Q: The target is a ribonuclease 3-like protein from Trifolium pratense.

Target sequence: MRSTPTFTIFAIFLITILPHGHSSSPFSTALETLQKQLGYNFTSVSLLRRAMTHASFSQENNKAFSIVGATIIESTVSFNLISKYIDISAKELNHKLSLISNVDSSCAVDGINLGLHKVVRVSSKTNSSSTAVVCGAFRSIFAAIAIDTGNPCNAGNFFLNIHGGLDLGVYAAM

Starting nanobody: QVQLQESGGGLVQPGGSLRLSCAASGTIYGKYLSGWYRQAPGKERELVASITVLGRIKYAESVEGRFTISRDNVKNTLYLQMNSLKPEDTAMYYCRDLITNSWGQGTQVTVSS

The two are predicted to dock like this:
Amino acid sequence: MRSTPTFTIFAIFLITILPHGHSSSPFSTALETLQKQLGYNFTSVSLLRRAMTHASFSQENNKAFSIVGATIIESTVSFNLISKYIDISAKELNHKLSLISNVDSSCAVDGINLGLHKVVRVSSKTNSSSTAVVCGAFRSIFAAIAIDTGNPCNAGNFFLNIHGGLDLGVYAAM
Amino acid sequence: QVQLQESGGGLVQPGGSLRLSCAASGTIYGKYLSGWYRQAPGKERELVASITVLGRIKYAESVEGRFTISRDNVKNTLYLQMNSLKPEDTAMYYCRDLITNSWGQGTQVTVSS
Repeated sequence: MRSTPTFTIFAIFLITILPHGHSSSPFSTALETLQKQLGYNFTSVSLLRRAMTHASFSQENNKAFSIVGATIIESTVSFNLISKYIDISAKELNHKLSLISNVDSSCAVDGINLGLHKVVRVSSKTNSSSTAVVCGAFRSIFAAIAIDTGNPCNAGNFFLNIHGGLDLGVYAAM
Repeated sequence: QVQLQESGGGLVQPGGSLRLSCAASGTIYGKYLSGWYRQAPGKERELVASITVLGRIKYAESVEGRFTISRDNVKNTLYLQMNSLKPEDTAMYYCRDLITNSWGQGTQVTVSS
């Protein structure tokens, strides 16, 4: 992009208009706010932008990200549960995973509490507050963090710190 | 990496109060401080209190009603107000950042009868 060299020539005077050729769009502002709420500053903000883009809005969207994010959440929860309760039964483990993975009662609830229904962009014919849309966006955040950090365990730790209420061992996913 | 520093420990009589603080510095993942743990001599480290990014709070049964966790996101500081202290609360107290799985160096709390 051609944004930098000519910039320096004019910087003599001015301060500040600054700098941040940051987008002035409402969507970009919402992404900045979401990063503060997550406590994570993306190196590649485009990953968060994609995570907050429903398939109804653009061909570049969060569909694949949501699949990856769901996998990260289940791996994180199951690993931490069995690490704390080595003798947990398969029945109890499956039950706890089904609760965490439930779109309406867990995933979308966390997404609404994080305000994602107000951030995710959708077509004019799509309800951004529907549980499917919100859950997809919520799951997609963890794919975005995993890619941005290069480490799915870091993304899992963000999920644990958002959802909470889980009985976690000292070892928590690294 | 987040660097964590606990403070506020000390010697107190049963029934007394202390306020622990954990200051965080570092750069990678922002300002999350997730919880307090403690470890008494000869025992395993245990969760005392935790607070999530959405403000959900959990306490160990042994401290519920006596301890209060709070967080100041402006100062990036985690607090533990400890009231009605008992000899069994004697331990090294650690703050933890769950995001980075980082621990502080600890601050000693001693409740002497």

A: All structures and binding outcomes here are computed predictions, not measurements.

Q: Numbering each chain sequentially, binder Ser34 in CDR1 hydrogen-bonds to target Asn161. Would S34L lose grip?

A: Yes, its predicted grip loosens, and no reliable pose emerges. Leucine's side chain cannot make that hydrogen bond, and may also be too bulky.

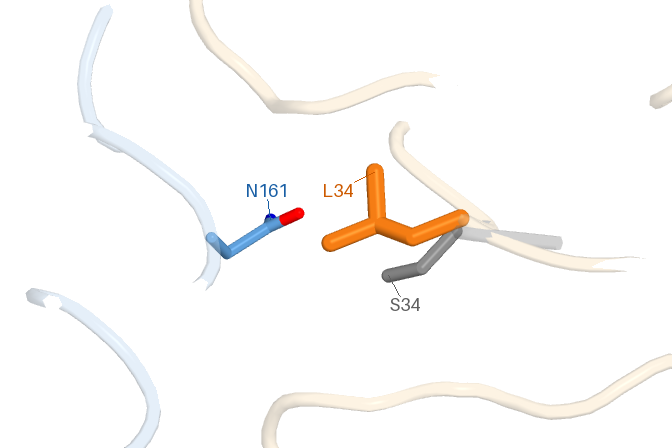
S34L near target Asn161, overlaid on the earlier pose, with the old side chain gray, the new orange and target residues blue. The close-ups each come from a single predicted structure, whose polar contacts are dashed; the discussion ignores those that don't recur across predictions.

Q: Gly30 in CDR1 grazes target Gly39. Is G30M a stronger binder than the starting design?

A: No, it is predicted to be weaker. Its placement is uncertain, but the loop may need glycine's small size or flexibility here.

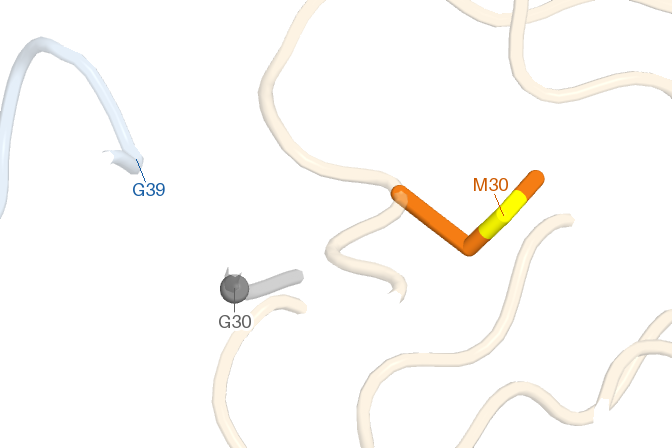
G30M on the earlier pose, beside target Gly39.

Q: Binder Tyr29 rests against target Tyr40, Thr149 and Phe158 and hydrogen-bonds to Asn154. Arg56 in CDR2 salt-bridges to target Asp110 and bonds to the His163 backbone. How does Y29G+R56H affect the bound state?

A: The modelled bound state is destabilised, with no clear pose. Losing the ring or the long, charged side chain could be responsible.

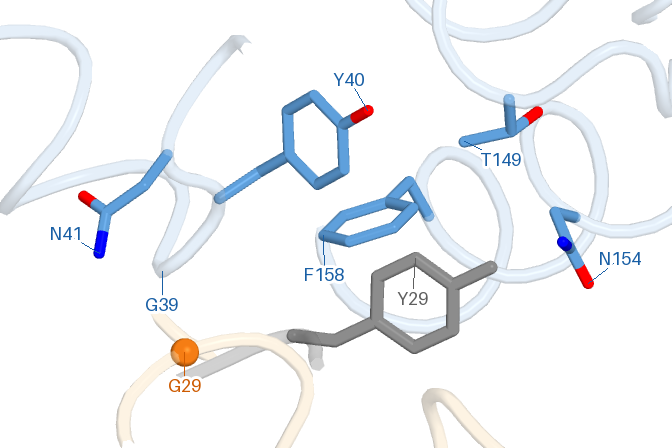
Y29G on the earlier pose, near target Tyr40, Asn154 and Phe158.

Q: Is Y29M+R56F, replacing those same residues, tolerated without loss of affinity?

A: No, predicted affinity falls and the pose is unresolved. Neither hydrophobic replacement can reproduce the old polar contacts, though their effects cannot be separated.

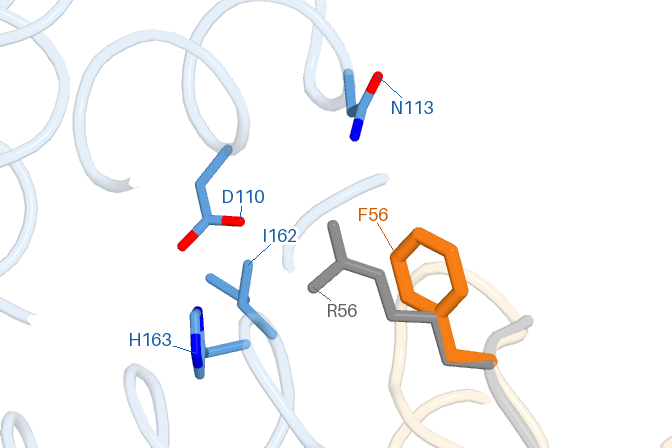
R56F on the earlier pose, near target Asp110 and His163.

Q: Ile99 in CDR3 lies against target Phe158 and Asn161, with a backbone hydrogen bond to Asn157. Would I99W lose grip?

A: Yes, its grip is expected to loosen. No dependable pose shows why, but tryptophan may be too large.

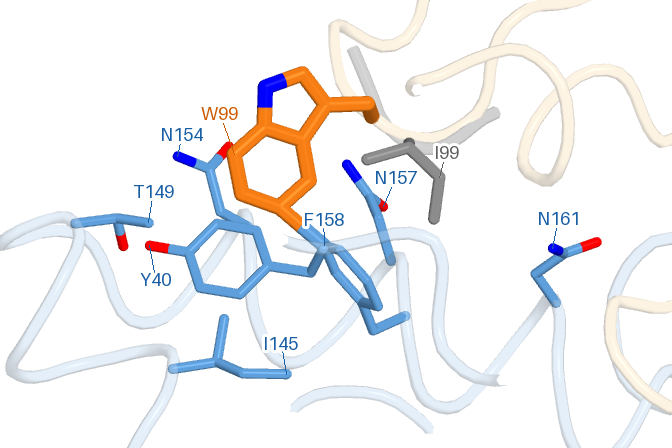
I99W among target Asn157, Phe158 and Asn161.

Q: Y29S+N101A removes the Tyr29 ring and trims CDR3's Asn101, which brushes target Ala172. Is this variant stronger?

A: No, it is computed to be weaker, without a settled pose. Lost ring packing might matter in this setting, but neither swap is isolated.

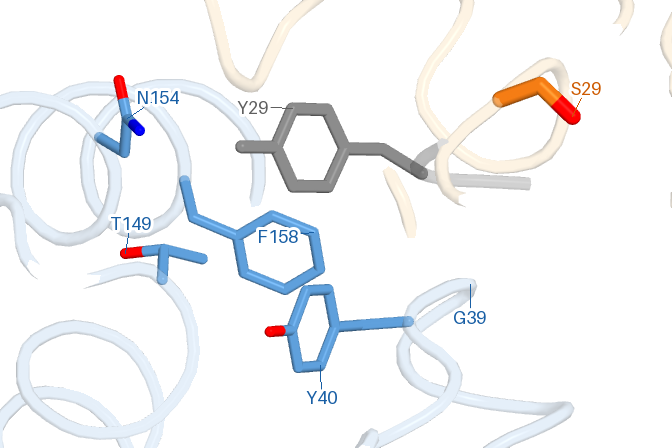
Y29S near target Tyr40, Thr149 and Phe158.

Q: Y29W+L54A enlarges that ring and shortens CDR2's Leu54, which contacts target Asn113, Leu114 and Ile162. What happens to the bound state?

A: It is predicted to be destabilised, and its geometry is unclear. Crowding by tryptophan or lost leucine packing could explain it. The starting design remains the current lead.

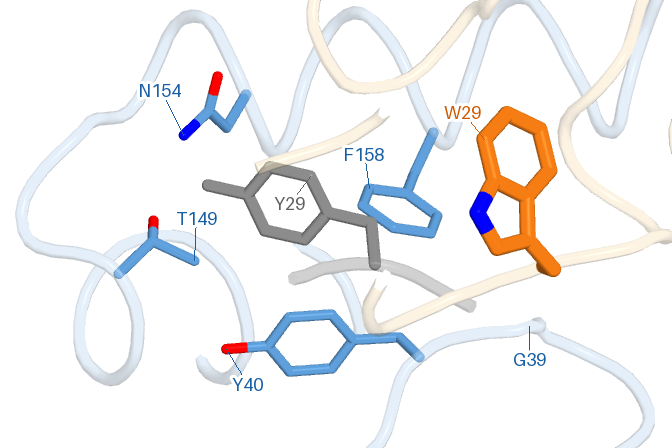
Y29W on the earlier pose, near target Tyr40 and Phe158.

Q: In CDR3, Arg96 skims target Gly169, Val170 and Ala172, while Leu98 sits on target Leu160 and Asn161. Is R96Y+L98I tolerated?

A: Yes, and predicted affinity even improves, making this the current lead. Tyr96 packs against target Val170, while Ile98 keeps leucine's partners and adds a backbone hydrogen bond to target Asn157. Either gain may outweigh binder Leu54 losing contact with target Ile162.

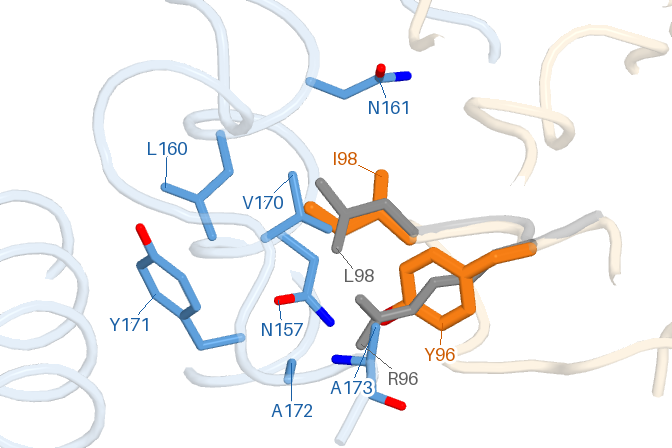
R96Y+L98I with target Asn157, Leu160, Asn161 and Val170.

Q: Binder Ile99 still meets target Phe158 and Asn161. Would I99P lose grip?

A: Yes, the modelled grip loosens. Proline keeps both partners, and contacts even appear elsewhere, including a bond from binder Ser34 to target Asn161. The contacts do not explain the loss; proline may constrain the loop unfavorably.

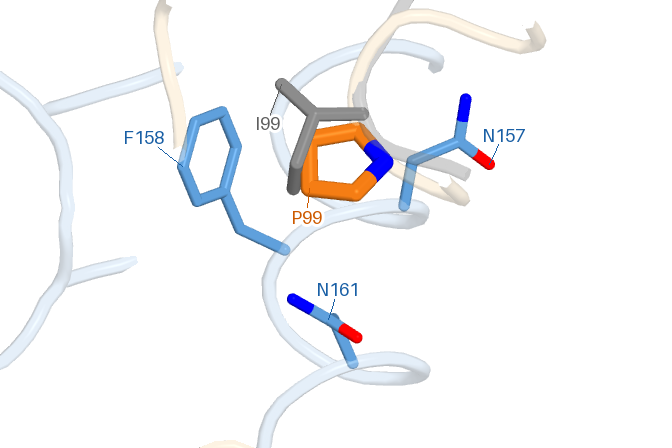
I99P beside target Asn157, Phe158 and Asn161.

Q: I99L+N101L replaces that same isoleucine along with binder Asn101, which now grazes target Ala173. Is this variant stronger than the current lead?

A: No, it is predicted to be far weaker, and it cannot be placed reliably. Leucine's different branching may fit poorly at 99, though the swap at 101 could also be responsible.

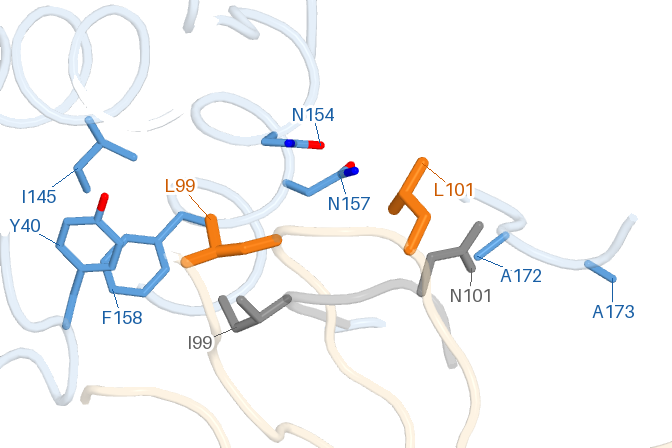
I99L+N101L near target Asn157, Phe158, Ala172 and Ala173.

Q: Binder Tyr29 now leans on target Tyr40, and Ile98 contacts target Asn157, Leu160 and Asn161. How would you characterise the impact of Y29F+I98V?

A: The computed bound state is destabilised. Phe29 only brushes the target, and Val98 keeps the packing but lacks the backbone bond to Asn157. Either change could contribute.

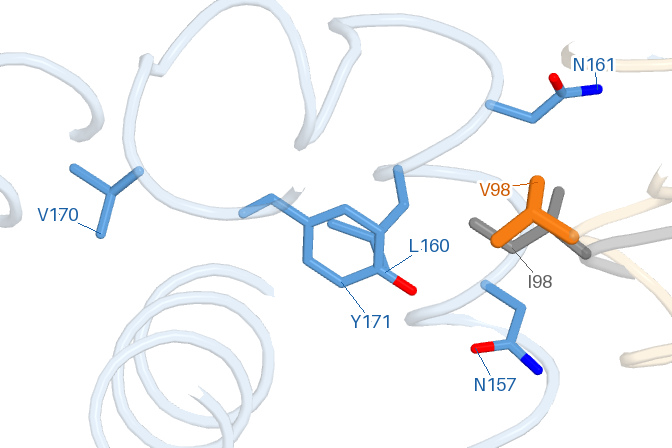
I98V near target Asn157, Leu160 and Asn161.

Q: Tyr32 in CDR1 has only slight contact with target Gly39 in the current lead. Is Y32G tolerated?

A: Yes, predicted affinity even improves, and the swap is carried forward. Gly32 has little contact with target Asn161, but binder Lys31 and Val53 each gain a backbone hydrogen bond to it. Removing the ring may let the loops settle closer.

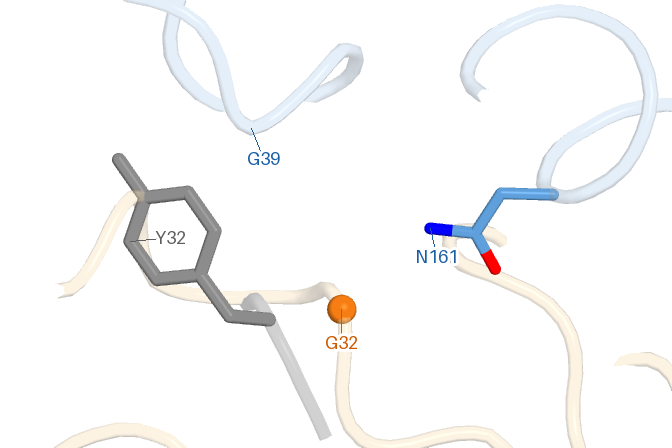
Y32G with target Gly39 and Asn161.

Q: Binder Gly32 lies near target Asn161, while Ile99 packs against target Asn157 and Phe158, its backbone bonding to Asn157. Would G32E+I99L lose grip?

A: Yes, its predicted grip loosens sharply, with no trustworthy pose. Glutamate may bring unwanted bulk and charge, or leucine may again fit poorly.

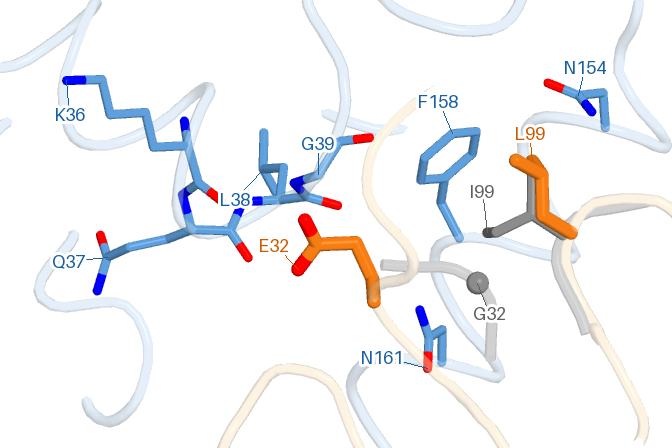
G32E+I99L on the earlier pose, near target Gly39, Phe158 and Asn161.

Q: Lys58 in CDR2 just reaches target Gly165 and Asp167. Is K58F a stronger binder?

A: No, it is predicted to be about equivalent, so the current lead stands. Phe58 lies on target Gly164 and Gly165, and binder Tyr29 gains target Phe158. Binder Lys31 loses its packing against target Gly39, perhaps offsetting those gains.

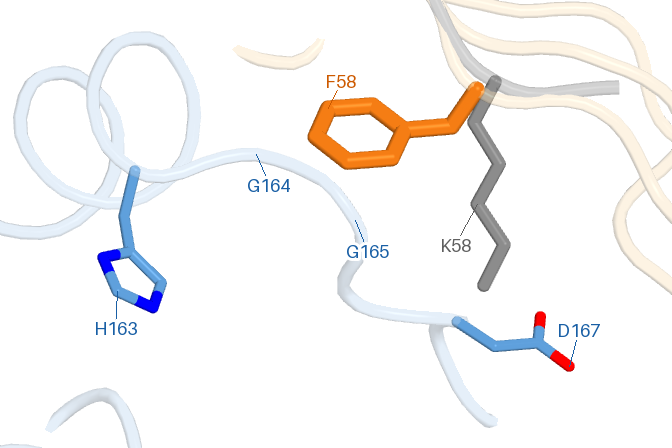
K58F beside target Gly164, Gly165 and Asp167.

Q: Y29S+K58F pairs that swap with shrinking binder Tyr29, which now only grazes target Gly39. What does this do to the bound state?

A: The modelled bound state is stabilised, and this variant becomes the current lead. The pose shifts: Phe58 covers target Val170 as well as both glycines, and binder Thr52 meets target Ile162. Ser29 itself makes little contact. Since K58F alone changes little, the smaller residue at 29 probably permits the shift.

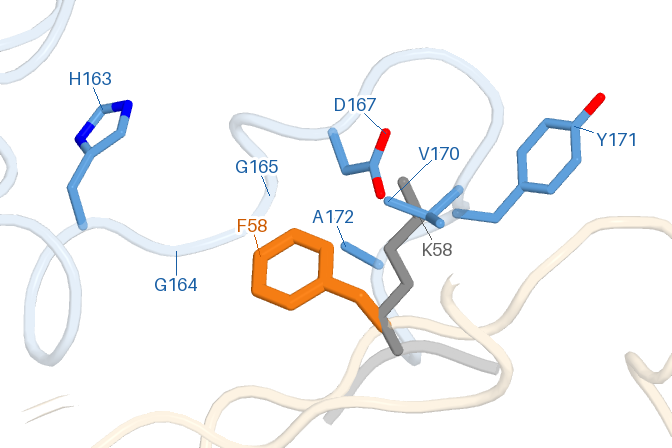
K58F with target Gly164, Gly165 and Val170.

Q: Binder Ser29 skims target Gly39, while Ile99 rests on target Asn157 and Phe158 and bonds through its backbone to Asn154. Is S29Y+I99V tolerated?

A: No, predicted affinity drops steeply. The pose moves, with Tyr29 against target Tyr40 and Val99 keeping only Phe158. Binder Tyr37 and Trp103 gain contacts, but Lys31 loses its bond to the target Lys36 backbone. The restored ring, the shorter valine or both may favor a poorer seating.

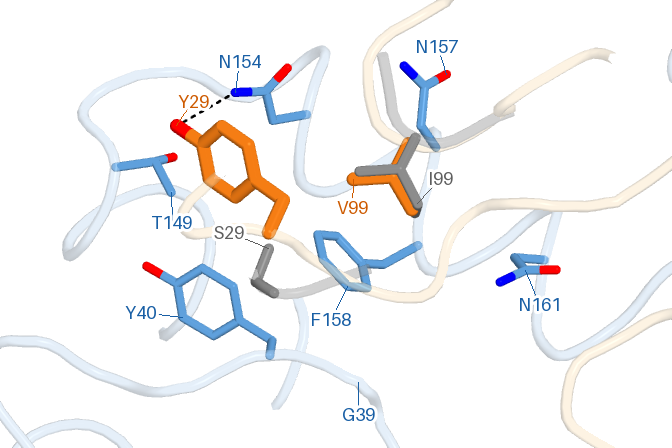
S29Y+I99V near target Tyr40, Asn154 and Phe158.

Q: With Ile99 making those same contacts in the current lead, would I99Y lose grip?

A: No, its predicted grip stays about the same, so the lead keeps isoleucine. Tyr99 retains target Asn154 and Phe158 and adds hydrogen bonds to Asn161 and the Leu38 backbone. However, binder Thr52 loses target Ile162, and binder Arg56 loses its bond to target His163, so gains and losses may cancel.

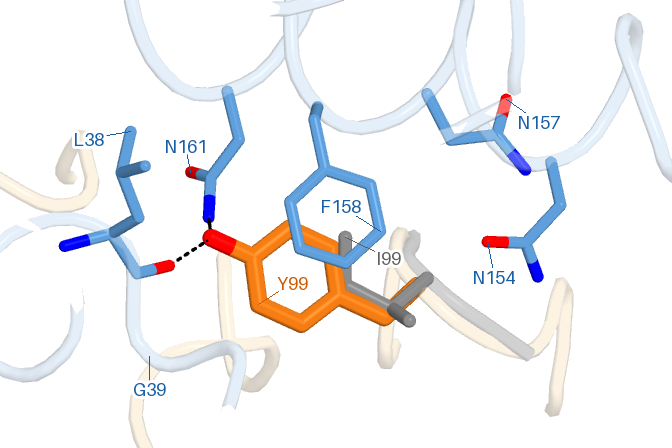
I99Y among target Leu38, Asn154, Phe158 and Asn161.

Q: Binder Ile98 sits against target Leu160 and Asn161, its backbone bonded to Asn157. Is I98R stronger than the current lead?

A: No, it is expected to be far weaker. Arginine keeps the packing but loses that bond. The backbone bonds from binder Val53 to target Asn161 and from binder Ile99 to target Asn154 go too. A long, charged side chain may disturb how both loops sit.

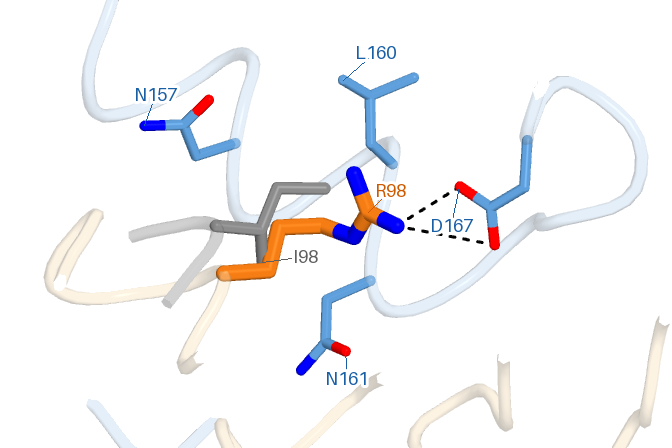
I98R near target Asn157, Leu160, Asn161 and Asp167.

Q: Which design comes out best overall?

A: The one carrying Y29S+Y32G+K58F+R96Y+L98I. It is predicted to bind far better than the start, with a confidently modelled interface.

Final sequence: QVQLQESGGGLVQPGGSLRLSCAASGTISGKGLSGWYRQAPGKERELVASITVLGRIFYAESVEGRFTISRDNVKNTLYLQMNSLKPEDTAMYYCYDIITNSWGQGTQVTVSS

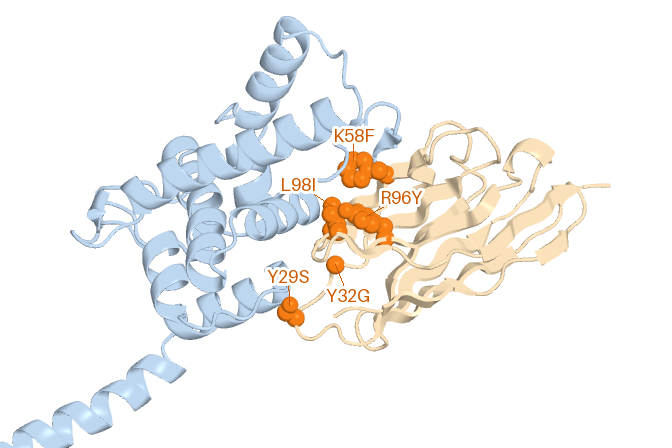
The final complex, target pale blue and binder pale orange, with side chains that differ from the start as orange spheres.

Q: What does this target want from a binder?

A: The predictions favor loops that lie close enough to the target helix for their backbones to hydrogen-bond with Asn154, Asn157 and Asn161. Binder Lys31, Val53, Ile98 and Ile99 supply those bonds. Branched, hydrophobic isoleucine suits 98 and 99, although tyrosine does about as well at 99.

In CDR2, they favor Thr52 and Val53 against target Ile162, Leu54 against target Asn113 and Leu114, and Arg56 bonding to the target His163 backbone. An aromatic ring at 58 suits the target's Gly164 and Gly165 loop when paired with a small serine at 29, and glycine at 32 appears to make room. Tyr96 arrives together with Ile98 and is not among the main final contacts, so its own value is uncertain.

The predictions argue against arginine at 98, proline or tryptophan at 99, methionine at 30 and leucine at 34. Leucine and valine at 99 are also suspect, though they appear only alongside other swaps.